Student: The target is the DUF7723 domain-containing protein from Bacillota.

Target sequence: MTETDKRRIADAAEMIVGGYAFLKEQGKIKVVNLNMDEPHVMIISPSGEMLESSMDPIEQQVALDIWQEDSEFMEAVDA

Starting minibinder: GEVVAALRAEIPPASGDLAVARVDAERRMRAIVARFLASARARGVTYRPLGPIRLLREPEDPSEPFRLRLDFEPVPN

Here is the predicted structure of the unmutated complex.
Amino acid sequence: MTETDKRRIADAAEMIVGGYAFLKEQGKIKVVNLNMDEPHVMIISPSGEMLESSMDPIEQQVALDIWQEDSEFMEAVDA
Amino acid sequence: GEVVAALRAEIPPASGDLAVARVDAERRMRAIVARFLASARARGVTYRPLGPIRLLREPEDPSEPFRLRLDFEPVPN
């Protein structure tokens, strides 16, 4: 990802924690790891279940932990 | 500084007087930020605000929400 791409994603994100950007997308949550130069993306359900991922297992767990702890700071997609 | 954390909130106007509603929305955003910072500190992370809370959208009528954002950087441990 270019710095321009990272800025665009960061600006669109409803929440960023630890460099992980969280975006609402069609009833799901798209997570992008902005700490990487490559596109590492994970899709989770509002309940916190991983649906799709191009992240490695360490990144996945970090992203899921953030969601579990901080999801209240992001409006529920279907609430 | 580099943005590693951010919050964006949409806050409905609390009254039809938009100047009064803006003050209320900013107060409510500060409360959300305080809860976020407290949650992070409980996990051993301290965030530093990158400037003031920013008004991204000021509603033209009471049916539209204020959109507010604050970016953060971590403070080294």

All structures and binding effects here are computed, not measured.

What happens with the binder mutations R8->H and R69->M?

Tutor: Predicted binding is far weaker. In the starting binder, R8 pairs backbones with target E14 and forms a salt bridge to it, while R69 hydrogen-bonds to the backbone of target A10 and D11. The new design has no reliable placement. Neither replacement has arginine's reach or dependable charge, a plausible cause, but their effects can't be separated.

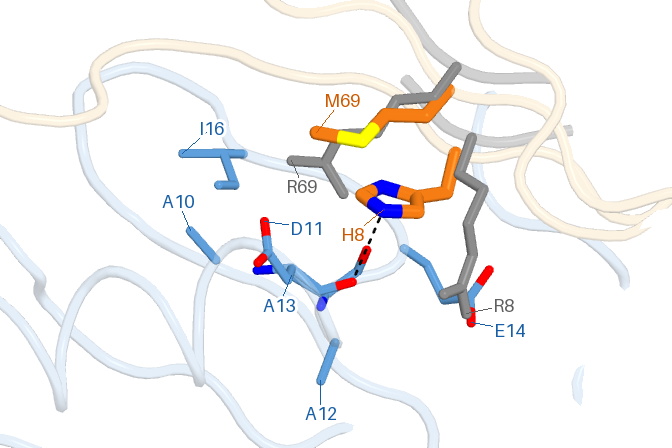
Binder R8->H and R69->M, with old side chains gray, new ones orange, and target A10 through E14 and I16 blue. Dashes in these pictures mark polar contacts in a single prediction; only those that persist from model to model count as bonds in the text.

Student: What about V4->D with A5->L?

Tutor: This design underperforms in silico, so the start remains the incumbent. Binder V4 makes backbone hydrogen bonds with target G18 and G19, and binder A5 only grazes target I16 and V17. The mutant's position is too uncertain to show what changes.

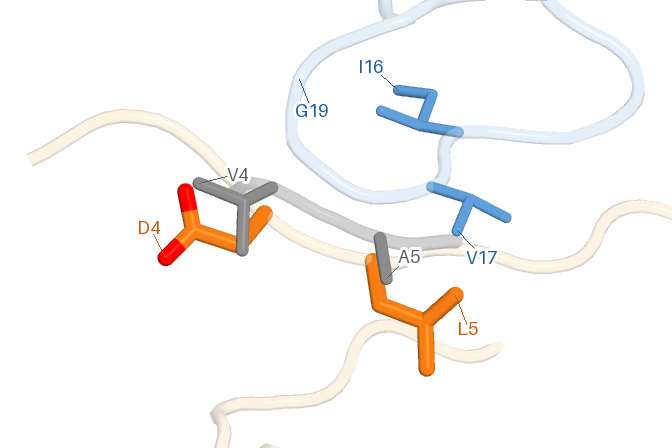
Binder V4->D and A5->L beside target I16, V17 and G19.

Student: And R35->Y alone?

Tutor: It is a much poorer predicted binder. R35, on the binder's helix, rests against target F73. Tyrosine might seem a natural partner for that ring, but no convincing complex emerges. Arginine's flexibility or its charge, near acidic target E72, may matter.

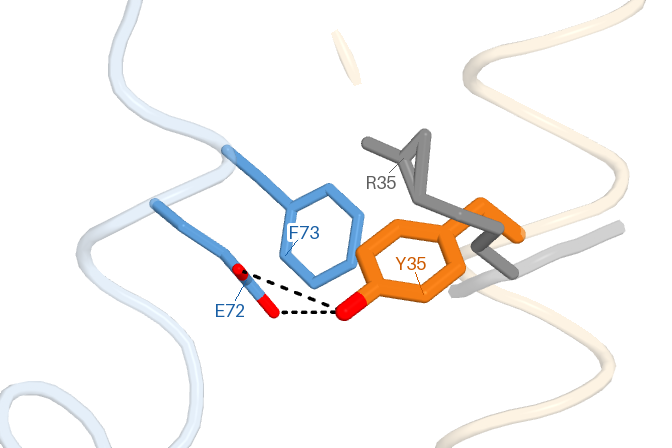
Binder R35->Y beside target E72 and F73.

Student: How do A6->I and R43->V fare?

Tutor: They come out far behind in the prediction. Binder A6 pairs backbones with target I16 and nestles against it, while binder R43 forms salt bridges with target E69 and D70. The mutant finds no dependable docking position. Valine cannot make those bridges and isoleucine may crowd the strand, so either could be responsible.

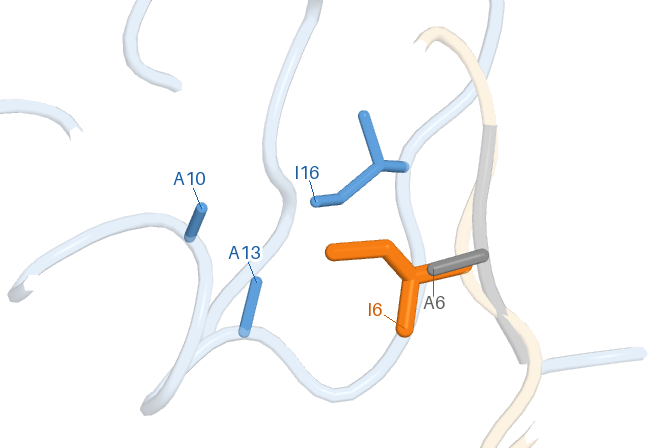
Binder A6->I, overlaid on the incumbent's pose, near target A10, A13 and I16.

Student: What does A42->R do?

Tutor: Predicted binding is stronger, and this becomes the incumbent. Neither residue at this helix position touches the target steadily. Elsewhere, binder F36 gains packing against target M15, and binder R69 against target D11. Extra positive charge may suit this acidic target, though no direct contact explains the gain.

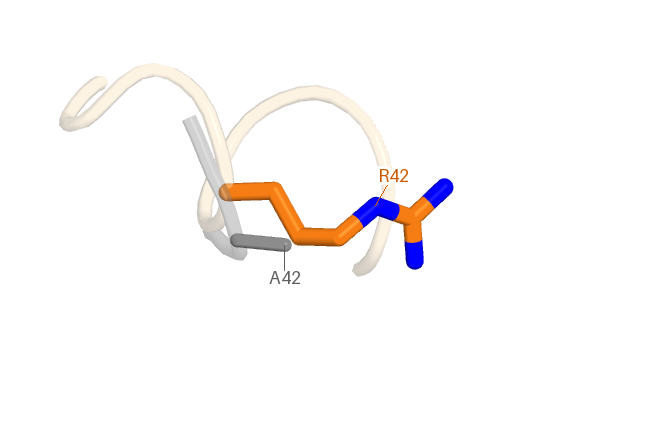
Binder A42->R, with no target residue close enough to draw.

Student: And E2->L?

Tutor: It outperforms the incumbent in silico and is carried forward. E2, in the binder's opening loop, has no lasting partner, whereas leucine lies against target K6. Lysine's long hydrocarbon stem offers a greasy surface, which may explain the benefit, even though binder F36 loses target M15.

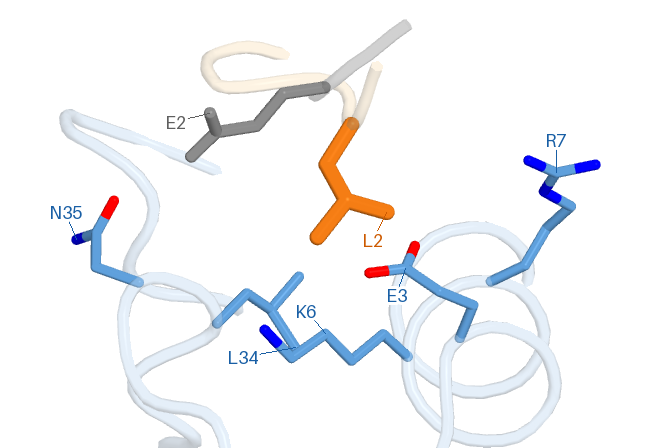
Binder E2->L among target E3, K6, R7, L34 and N35.

Student: What comes of S39->P with R69->W?

Tutor: The pair is predicted to destabilize the complex greatly. Binder S39 hydrogen-bonds to target D70, while proline hardly reaches it and tends to distort helices. Tryptophan leans on target I16 but gives up arginine's bonds to the backbone of target A10 and D11. Binder R8 also loses its salt bridge to target E14. New packing apparently cannot offset these changes.

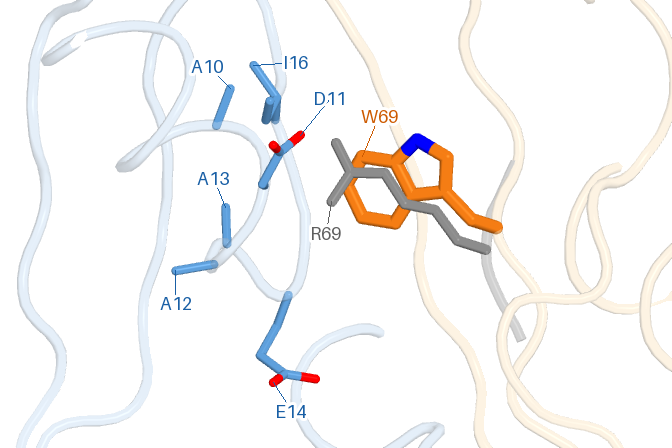
Binder R69->W beside target A10 through E14 and I16.

Student: How about E10->R with R69->E?

Tutor: Predicted binding is much weaker. Binder E10 only brushes target A76 and V77. The new R10 forms a salt bridge with target E14, but binder R8 loses its own. Glutamate at binder position 69 cannot donate hydrogen bonds to backbone carbonyls and holds no steady contact. Where the positive charge sits seems to matter.

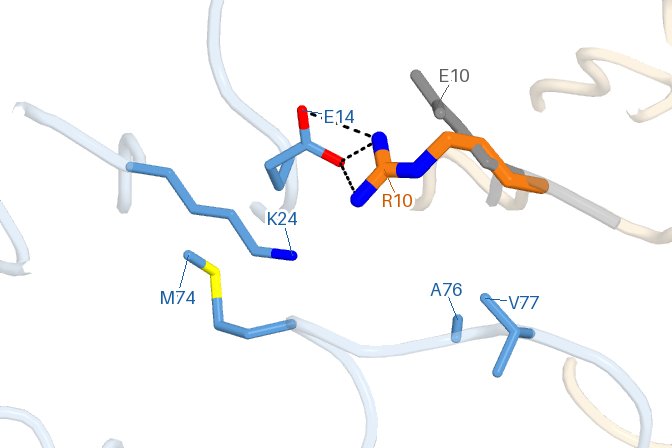
Binder E10->R with target E14, K24, M74, A76 and V77.

Student: And L7->V with E10->D?

Tutor: The prediction is about level, so the incumbent stays. In the binder's first strand, valine meets target F73 as leucine does, and the shorter aspartate gives up only a marginal contact. Both preserve the original chemistry, which fits the result.

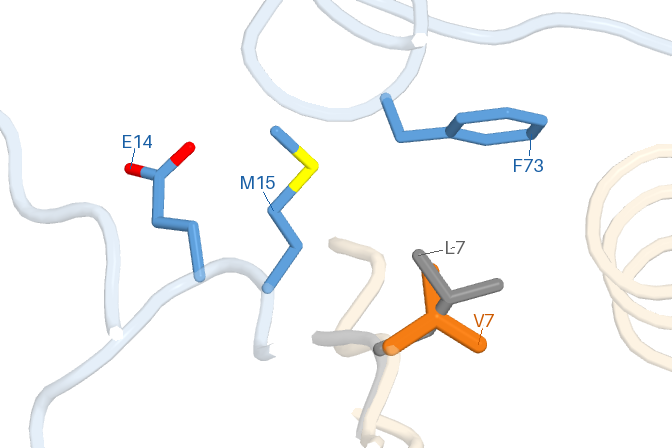
Binder L7->V near target E14, M15 and F73.

Student: What do V4->F and A9->F give?

Tutor: A poorer predicted binder. Binder F4 keeps the backbone bonds and adds packing against target G18, while binder position 9 trades target A76 for F73 and V77. Those contacts don't explain the decline, though large rings may be awkward to accommodate along this strand.

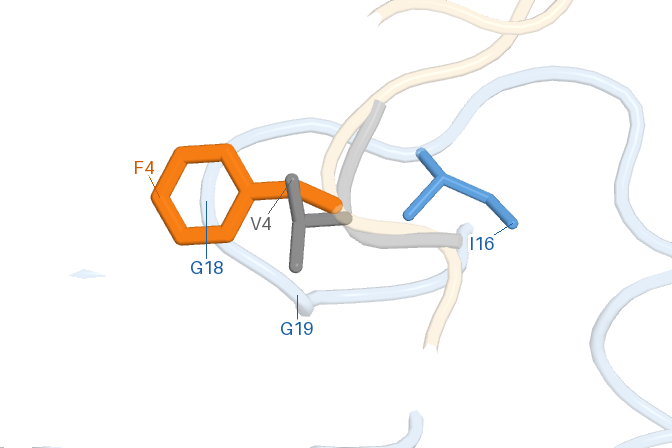
Binder V4->F beside target I16, G18 and G19.

Student: What about V3->P with V4->D?

Tutor: This design comes out ahead in the prediction and becomes the incumbent. Proline, like valine, only skims target I16. Aspartate keeps the backbone bonds to target G18 and G19 and settles against G18. Binder L2 now also reaches target R7, and binder R28 gains a salt bridge with target D78. Proline may steady the loop leading into the strand. V4->D also appears in the weaker design with A5->L, so its partner mutation or the background probably matters.

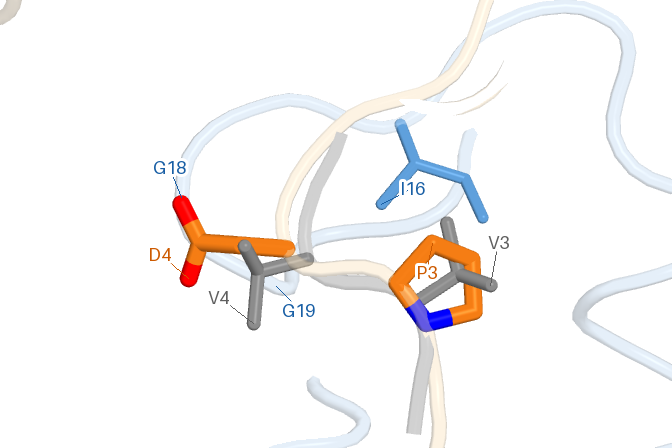
Binder V3->P and V4->D beside target I16, G18 and G19.

Student: How does F36->Y do?

Tutor: It underperforms in silico. From the binder's helix, F36 presses against target M15, V17 and F73. Tyrosine loses M15 but adds a hydrogen bond to the backbone of target I16. Burying a hydroxyl in this hydrophobic patch probably costs more than the bond repays.

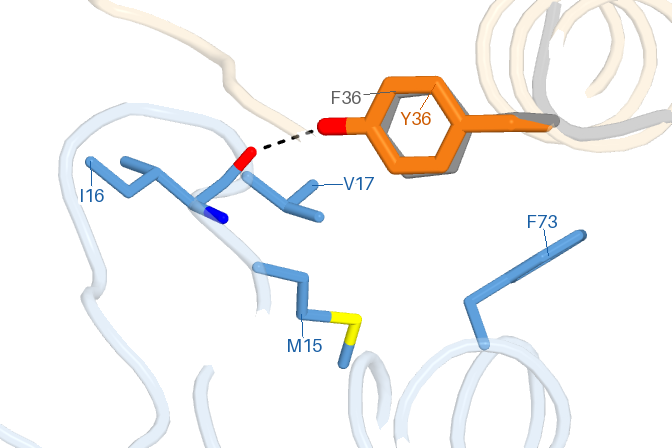
Binder F36->Y among target M15, I16, V17 and F73.

Student: And G1->S with L7->A?

Tutor: Together they are predicted to stabilize the complex, and both are kept. Serine retains glycine's backbone hydrogen bond to target R7. Alanine gives up leucine's packing against target F73 and scarcely meets target E14. The contacts don't account for the gain, but they suggest that this leucine is dispensable.

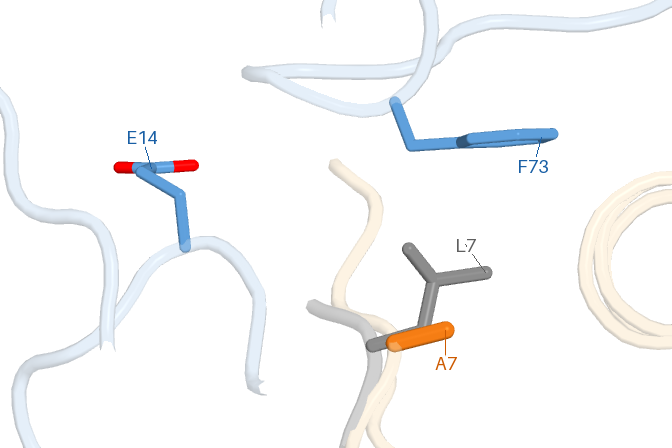
Binder L7->A near target E14 and F73.

Student: What happens with A31->E?

Tutor: Predicted binding is essentially unchanged, and the incumbent stands. On the binder's helix, alanine makes only glancing contact with target D78. Glutamate brings a like charge near it, while binder A9 gains packing against target A76. Any repulsion may be mild or offset.

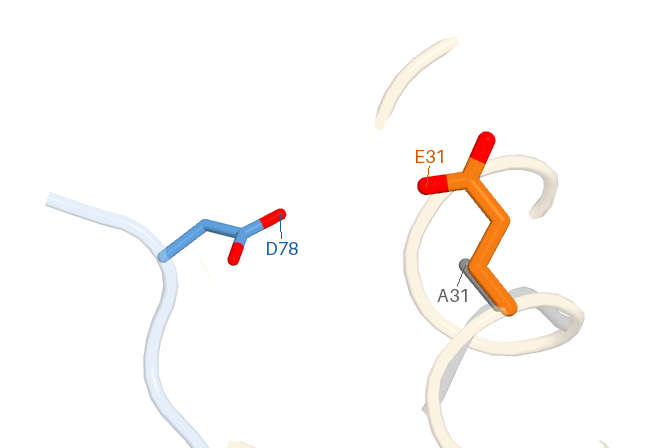
Binder A31->E beside target D78.

Student: How about R8->K with E10->V?

Tutor: That design falls far behind in the prediction. Lysine keeps the backbone pairing with target E14 and bonds to the backbone of target D11, A12 and A13, but arginine's salt bridge to E14 disappears. Valine adds packing against target E75 and backbone pairing with A76, while binder I32 loses target F73. The missing bridge is a plausible cause, though neither mutation is isolated.

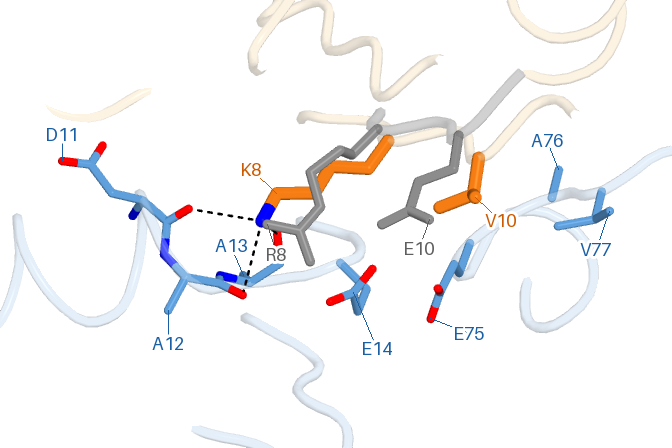
Binder R8->K and E10->V with target D11 through E14 and E75 through V77.

Student: And E10->I with D71->Q?

Tutor: It is a far poorer predicted binder. Isoleucine gains backbone pairing with target A76, and position 71, in the binder's fourth strand, has no stable target contact either way. Binder R8 and R69 even gain polar contacts, so the modelled interface leaves this drop unexplained.

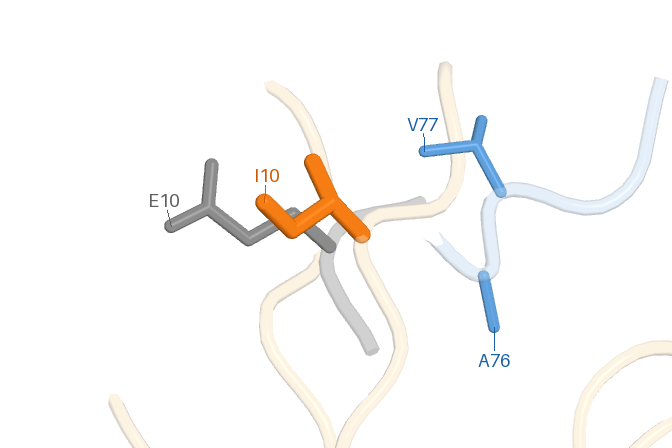
Binder E10->I beside target A76 and V77.

Student: Which design is best overall?

Tutor: The one carrying G1->S, E2->L, V3->P, V4->D, L7->A and A42->R. Its predicted binding is far stronger than the start's, and its interface is modelled with confidence.

Final sequence: SLPDAAARAEIPPASGDLAVARVDAERRMRAIVARFLASARRRGVTYRPLGPIRLLREPEDPSEPFRLRLDFEPVPN

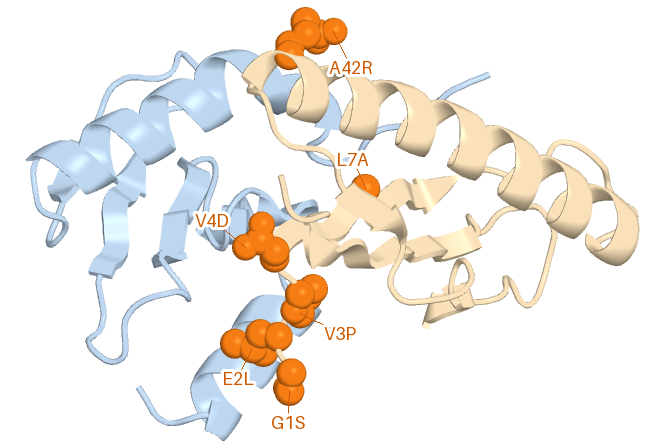
The whole final complex, with the target pale blue, the binder pale orange and side chains that differ from the start as orange spheres.

Student: What does this target want from a binder?

Tutor: The predictions favor a strand whose positions 4, 6 and 8 pair backbones with target G18 and G19, I16, and E14, respectively. Aspartate is accepted at 4 and small alanine fits at 6. Arginine is favored at 8, for its salt bridge to target E14, and at 69, for bonds to the backbone of target A10 and D11. Ahead of the strand, leucine at binder position 2 suits target K6 and R7.

On the binder's helix, they favor nonpolar I32 and F36, along with R35, around target F73, with F36 also covering target V17. Polar residues border this patch: binder R28 meets target D78, binder R35 bridges to target E72, and binder S39 and R43 engage target D70. Arginine at binder position 42 helps without a steady contact.

The predictions disfavor tyrosine at binder positions 35 and 36. Less certainly, because the evidence comes from paired mutations, they argue against replacing binder R8, R43 or R69, putting proline in the helix, or adding bulky hydrophobic side chains along the first strand. Extra contacts alone do not ensure stronger predicted binding.